# Replacements in a minibinder against exodeoxyribonuclease 7 small subunit

Target, bacterial exodeoxyribonuclease 7 small subunit: MPFEKLLADLEAVVSRLERGDVALEVALAEFERGTALVSRGQAILDRAEERVNRLLATRSGGLREAPFELDADGEGGGGSGSSPEGAGR

Starting binder, 65 residues: MLRQVRREKRLAQRLLRAGIRMARRGGIPNTPEFRRLKRRVESAIRFFARAVRKLERIERALSGQ

Here is the predicted structure of the unmutated complex.
């Protein structure tokens, strides 16, 4: 599914919920649909991360000067603690 | 792609806000199922926010920053 189509579908869901023109049962179904679309967008970004990492490894001579870290676990704190040169030499 | 990820993040935030508003107005009950859906959207928003920041850094580096 193209990301542009996903964004258009998600925007339609959000707009209907924001207007409040929908009955309660429809509103719940629309929210569930929106959540599913959000989840699919997350999967697309995971795929894009892999492609970007491959491009950086190929173009920059294989060095990870700016490593791209996306944690799938949500909160993970995140900081990779590598010190620059200041720690040693 | 950065524009599209920014739009995805904003749409997810709007989705969450719309759901909360409807629950407050008595439109959607605050059931455990609804709570699970809200948590799922909140988690995705965090993921998109991190993705946006990382993509911004990469794009600036590639553009000659």
């Amino acid at each position: 599914m193209p990301f542009e189509k996903l964004l258009a579908d998600l925007e339609a869901v959000v707009s209907r919920l924001e207007r409040g023109d929908v009955a309660l049962e429809v509103a719940l179904a629309e929210f569930e649909r929106g959540t599913a679309l959000v989840s699919r967008g997350q999967a697309i970004l995971d795929r894009a991360e892999e492609r970007v990492n491959r491009l950086l490894a190929t173009r920059s001579g294989g060095l990870r000067e700016a490593p791209f870290e996306l944690d799938a676990d949500g909160e993970g704190g995140g900081g990779s603690g590598s010190s620059p040169e200041g720690a040693g030499r | 792609m950065l524009r599209q990820v920014r739009r995805e993040k904003r749409l997810a935030q709007r989705l969450l806000r719309a759901g909360i508003r409807m629950a407050r107005r008595g439109g959607i009950p605050n059931t455990p199922e609804f709570r699970r859906l809200k948590r799922r959207v909140e988690s995705a928003i965090r993921f998109f926010a991190r993705a946006v920041r990382k993509l911004e850094r990469i794009e600036r580096a590639l553009s000659g920053q």

The site lay along the target's helices, where nonpolar residues such as L7, V14, F31, V38 and L45 were bordered by the acidic E11, E18 and E32. The binder met it with two helices and their connecting loop. All structures and effects reported here were computed, not measured.

Each variant was built on the reference, the best design up to that point, and compared with it. Replacements were carried forward only where stated.

## L15K and R50A

Binder L15, in the first helix, packed against target V14, F31 and G34, while R50, in the second, formed a salt bridge with target D71. One would expect this variant to bind far more weakly than the reference. It had no reliable pose. Burying a charge at position 15 was a plausible cause, though the pair left each replacement's share unclear.

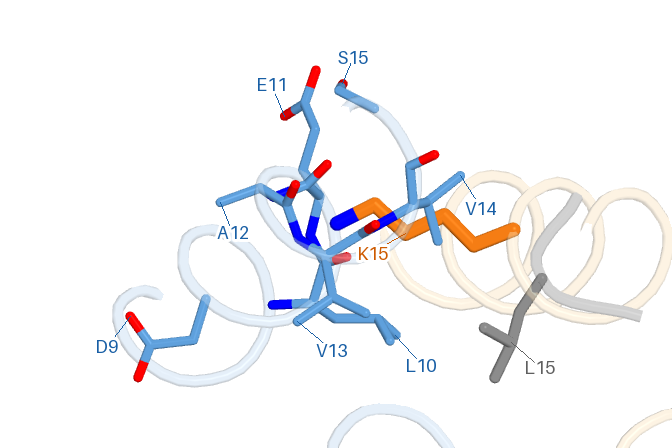
L15K laid onto the earlier pose near target L10, E11 and V14, with the old side chain gray, the new one orange and target residues blue. These views use one predicted model apiece and draw its polar contacts as dashes; the text counts only contacts that most of the models share.

## L11F and K54I

Binder L11 lay against target L10 and E11, and K54 touched target F68 and E69, hydrogen-bonding to the latter's backbone. Predicted affinity fell sharply. F11 additionally reached target L7, and I54 met target E49 and F68, but binder R7 lost its salt bridge to target E11. Either the bulkier ring or the loss of lysine's charge may have been responsible.

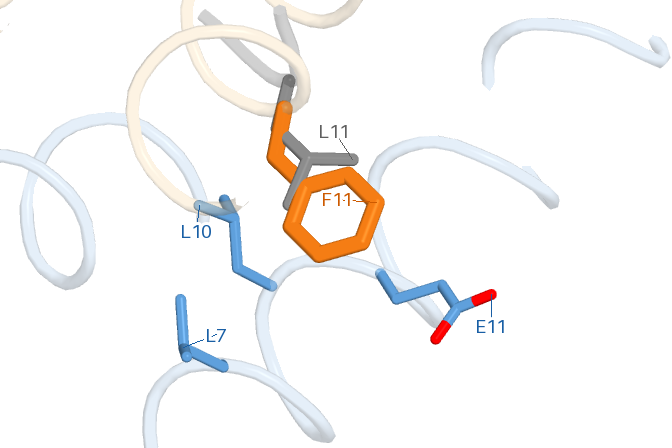
L11F beside target L7, L10 and E11.

## L15H

Histidine alone replaced the binder leucine facing target V14, F31 and G34. For predicted binding, this was very harmful. No convincing pose emerged, suggesting that a polar ring suited this nonpolar patch poorly.

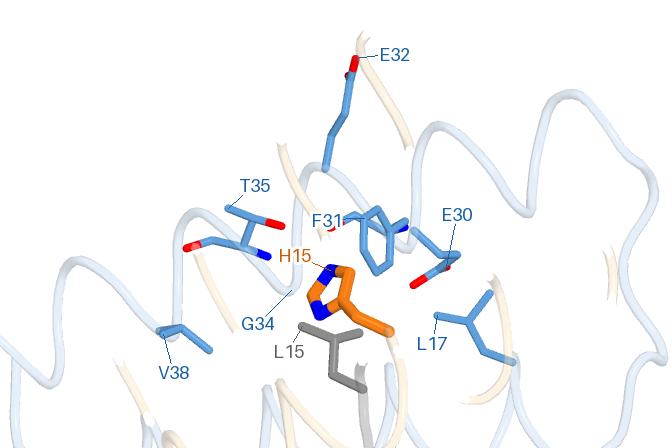
L15H laid onto the earlier pose near target F31, G34 and T35.

## E8L and E33R

Binder E8, in the first helix, sat against target F3, L7 and G41. Binder E33, in the second, lay near the like-charged target E32. The modelled effect on binding was favorable, and the variant became the reference.

L8 kept the same neighbors, R33 formed a salt bridge with target E32, and binder M22 gained contact with target F31. Removing a charge from nonpolar surroundings and turning repulsion into attraction could both have helped, but neither was tested alone.

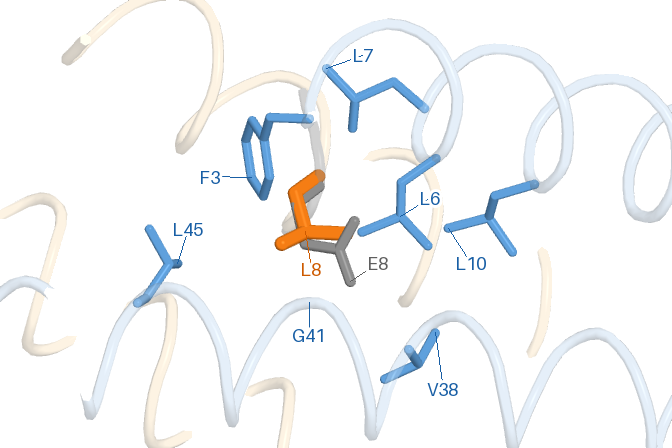
E8L among target F3, L7 and G41.

## Q4L and L37S

Binder Q4 touched target F3 and L7 and hydrogen-bonded to target E4. Binder L37, in the second helix, covered target F31, E32 and T35. Against the reference, predicted binding was much weaker. The binder shifted, leaving L4 on target F3 and S37 on target L28, and binder L15 lost target F31. Either the missing hydrogen bond or the smaller side chain could have loosened the fit.

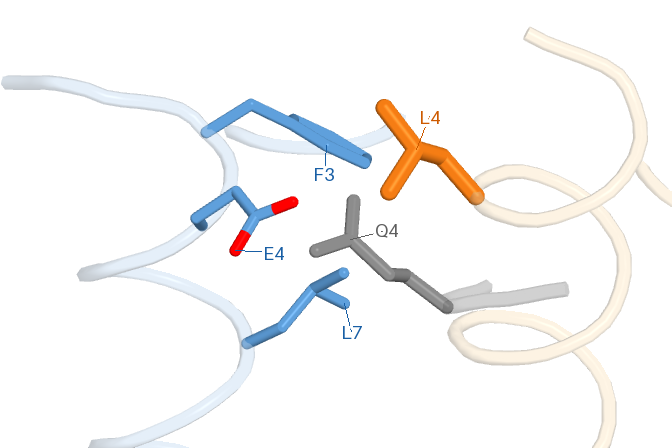
Q4L near target F3, E4 and L7, with the old binder laid onto the new pose.

## L37S

Serine alone replaced the binder leucine over target F31, E32 and T35. The computed verdict was strongly detrimental. The pose moved again, S37 met target L28, and binder R7 and L15 lost target E11 and F31, respectively. This replacement thus sufficed for a large loss, probably because leucine's bulk had helped seat the helix.

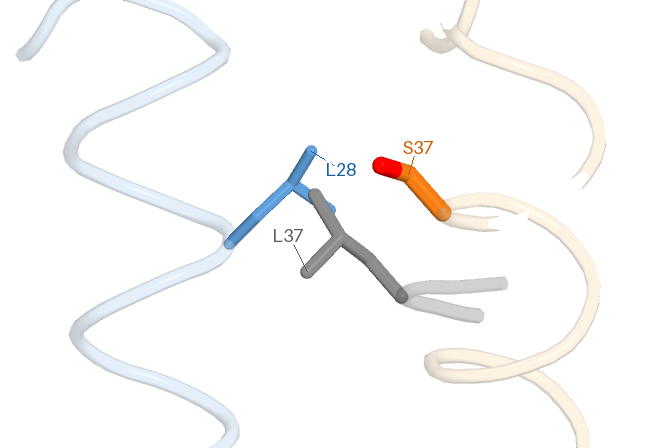
L37S near target L28, with the old binder laid onto the new pose.

## L15H and R24T

Binder L15 contacted target V14, F31 and G34, whereas R24, late in the first helix, had no stable partner. One would expect far weaker binding from this variant. H15 kept the leucine's neighbors and hydrogen-bonded to target T35 and the F31 backbone, while T24 made no steady contact. The new bonds may not have repaid the cost of burying a polar ring.

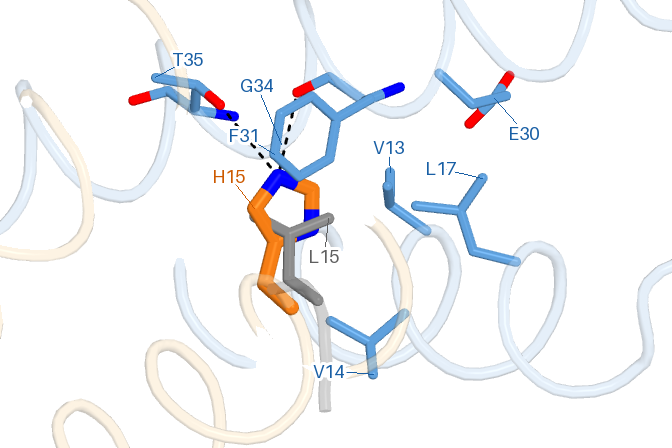
L15H among target V14, F31, G34 and T35.

## L15H and L37S

Both replaced binder leucines had packed against target F31, one from each helix. Predicted affinity dropped steeply. In a shifted pose, H15 hydrogen-bonded to the backbone of target F31 and T35, S37 met target L28, and binder R33 lost its salt bridge. The likely problem was reduced nonpolar cover around target F31.

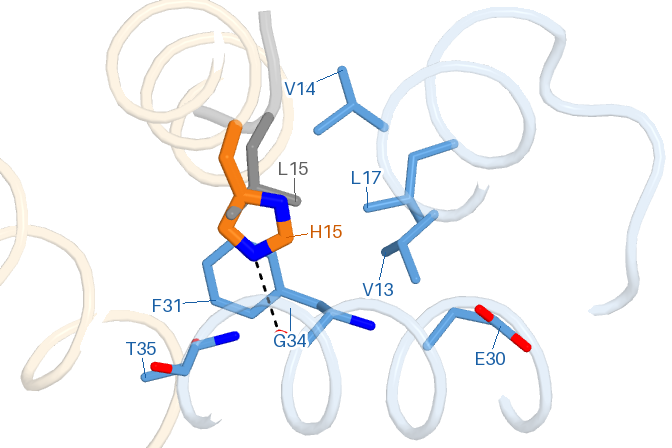
L15H beside target V14, F31, G34 and T35.

## L16A and R21E

Neither L16 nor R21, both in the binder's first helix, touched the target consistently. For modelled binding, the pair was very harmful. A16 and E21 also lacked steady partners, so contacts did not explain the result. Altered packing within the binder or added negative charge near an acidic target were possibilities.

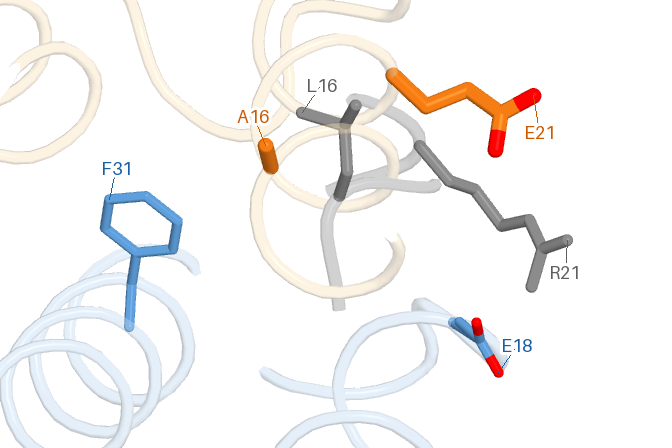
L16A and R21E, shown with target E18 and F31.

## V5I

Binder V5, near the start of the first helix, rested on target L45. The predicted effect of isoleucine was highly unfavorable. I5 touched the same residue, and the contacts offered no explanation, although room for an extra carbon may have been limited.

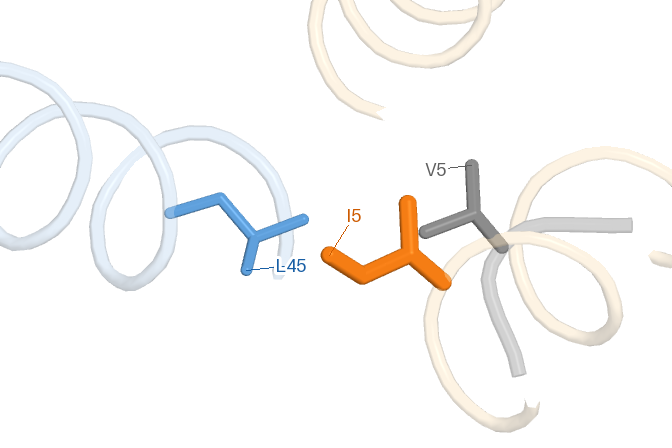
V5I beside target L45.

## L11I and G19Q

In the first helix, binder L11 packed against target L10 and E11, and G19 only grazed target F31. Relative to the reference, computed binding was weaker. I11 added target V14 and Q19 settled against target F31, but salt bridges from binder R7 to target E11 and binder K54 to target E49 disappeared. Those losses may have outweighed the added packing, and neither replacement could be singled out.

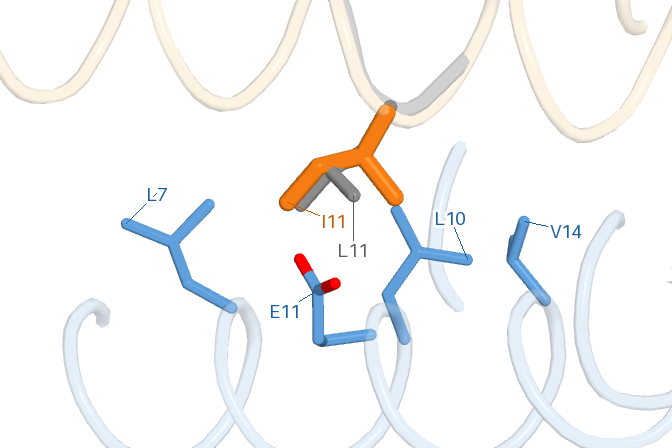
L11I near target L7, L10, E11 and V14, with the old binder laid onto the new pose.

## A18R

Binder A18, in the first helix, sat against target L17. Arginine was predicted to be strongly detrimental. R18 touched target L17 and E18 and hydrogen-bonded to the L17 backbone, but a long, charged side chain probably fitted badly where a methyl group had sufficed.

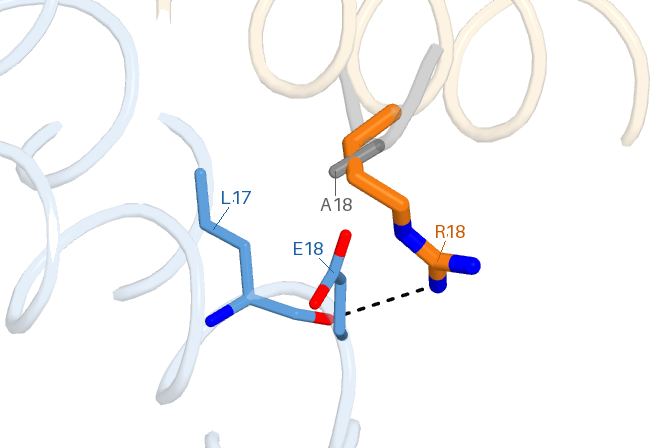
A18R beside target L17 and E18.

## G26A and L37S

Binder G26, at the end of the first helix, brushed target L24, and L37 covered target F31, E32 and T35. One would expect this variant to bind about as tightly as the reference, which was retained. A26 packed against target L24, while S37 stayed on target F31 and T35. Since L37S alone had caused a large predicted loss, alanine appeared to compensate, perhaps by steadying the pose.

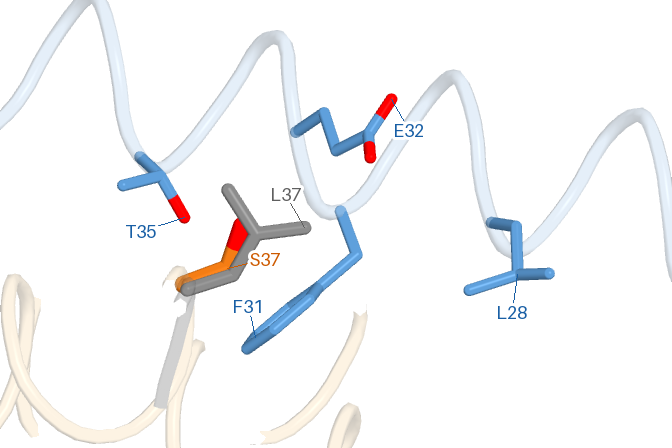
L37S near target L28, F31, E32 and T35.

## F48S

Binder F48, in the second helix, lay across target V38, Q42 and L45. Predicted affinity went down greatly. The binder moved, S48 made only glancing contact with target F31 and T35, and the salt bridges to target E11 and E32 from binder R7 and R33 broke. The phenyl ring had probably served as an anchor.

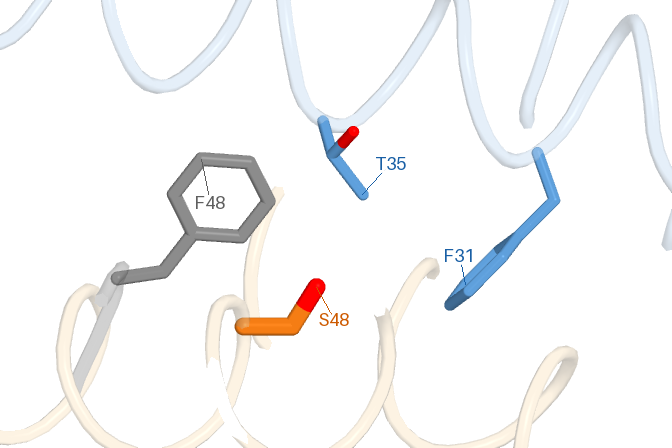
F48S near target F31 and T35, with the old binder laid onto the new pose.

## L15K

Lysine alone replaced the binder leucine against target V14, F31 and G34. For predicted binding, it was severely harmful. No dependable pose was found, even with binder R50 intact, consistent with a patch that could not accommodate a buried charge.

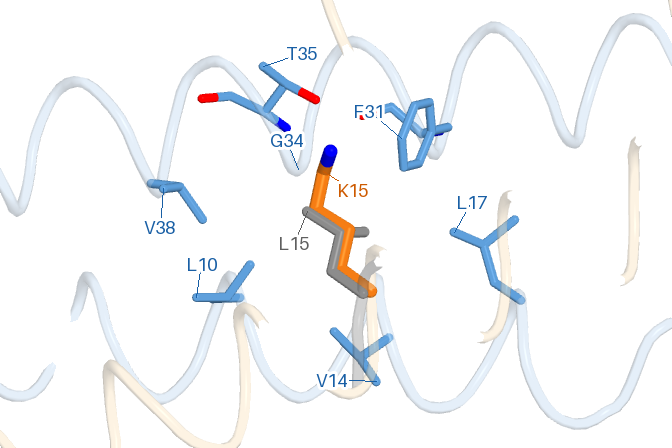
L15K laid onto the earlier pose near target V14, F31 and G34.

## A51L

Binder A51, in the second helix, had no lasting contact with the target. The computed effect of leucine was favorable, and this variant became the reference.

L51 reached target L45 and E49, apparently filling space that alanine had left open. Binder M1 gained target A48, I58 gained target L56, and K54 hydrogen-bonded to target N53, although Q4 lost target L7. The longer side chain seemed to secure this end of the interface.

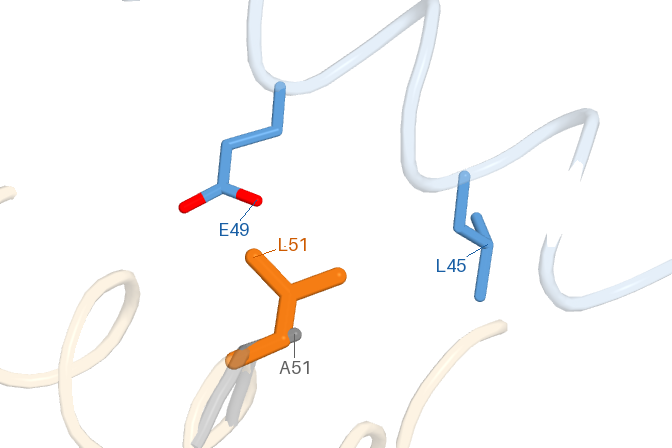
A51L beside target L45 and E49, with the old binder laid onto the new pose.

## R14F

Binder R14, in the first helix, formed salt bridges with target E11 and E18 and packed against target V14. Compared with the reference, modelled binding was far weaker. F14 touched target V14, L17 and E18, but the pose shifted and binder V5 lost target L45. Nonpolar contact apparently could not substitute for a positive charge between two glutamates.

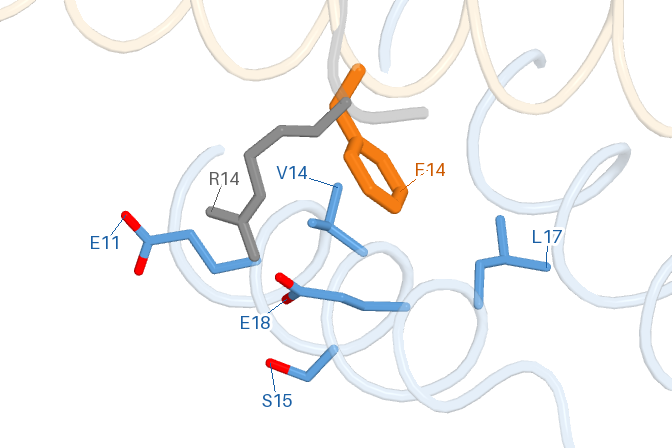
R14F among target E11, V14, L17 and E18.

## L51I and K54N

Binder L51 packed against target L45 and E49, while K54 paired with target E49 and hydrogen-bonded to target N53. The prediction for this variant was strongly detrimental. In a displaced pose, I51 met target S39 and Q42, and N54 scarcely reached target Q42. Isoleucine's different branching, the lost charge, or both may have unseated the helix.

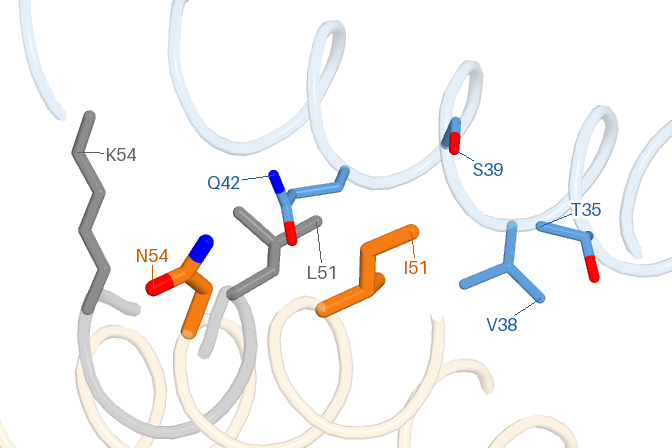
L51I and K54N near target S39 and Q42, with the old binder laid onto the new pose.

## F48Y

This replacement added a hydroxyl to the binder ring on target V38, Q42 and L45. One would expect much weaker binding than with the reference. Y48 kept those neighbors and hydrogen-bonded to the backbone of target V38 and Q42, but binder M22 lost target L24 and R40 lost its packing on target T35. Accommodating the hydroxyl may have strained the fit elsewhere.

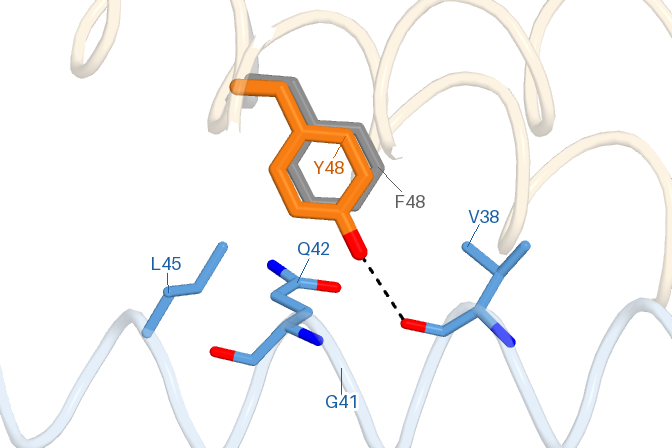
F48Y among target V38, G41, Q42 and L45.

## The resulting design

The best design carried E8L, E33R and A51L. It had a confidently modelled interface and was predicted to bind far better than the starting binder.

Final binder: MLRQVRRLKRLAQRLLRAGIRMARRGGIPNTPRFRRLKRRVESAIRFFARLVRKLERIERALSGQ

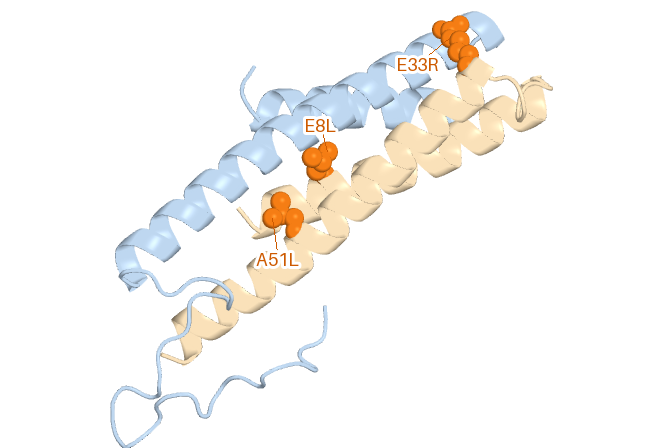
The whole final complex, with the target pale blue, the binder pale orange and side chains that differ from the start as orange spheres.

## What the target wanted

The predictions favored a nonpolar core on the binder: L15 and L37 around target F31, F48 across target V38, Q42 and L45, and L51 reaching target L45 and E49. Small side chains suited binder positions 5 and 18, where valine and alanine outperformed the larger residues tried.

Along the acidic border, the models favored positive charge, most clearly binder R14 between target E11 and E18. Binder R33 opposite target E32 and L8 against target F3 and L7 helped as a pair. Binder R7 and K54 also supplied salt bridges, though neither was tested in isolation.

The predictions argued against polar or charged groups at binder positions 15, 18 and 48, even when these made new hydrogen bonds, and against serine at 37 unless G26A accompanied it. Added contacts alone did not ensure better predicted binding, particularly when the pose shifted or existing salt bridges broke.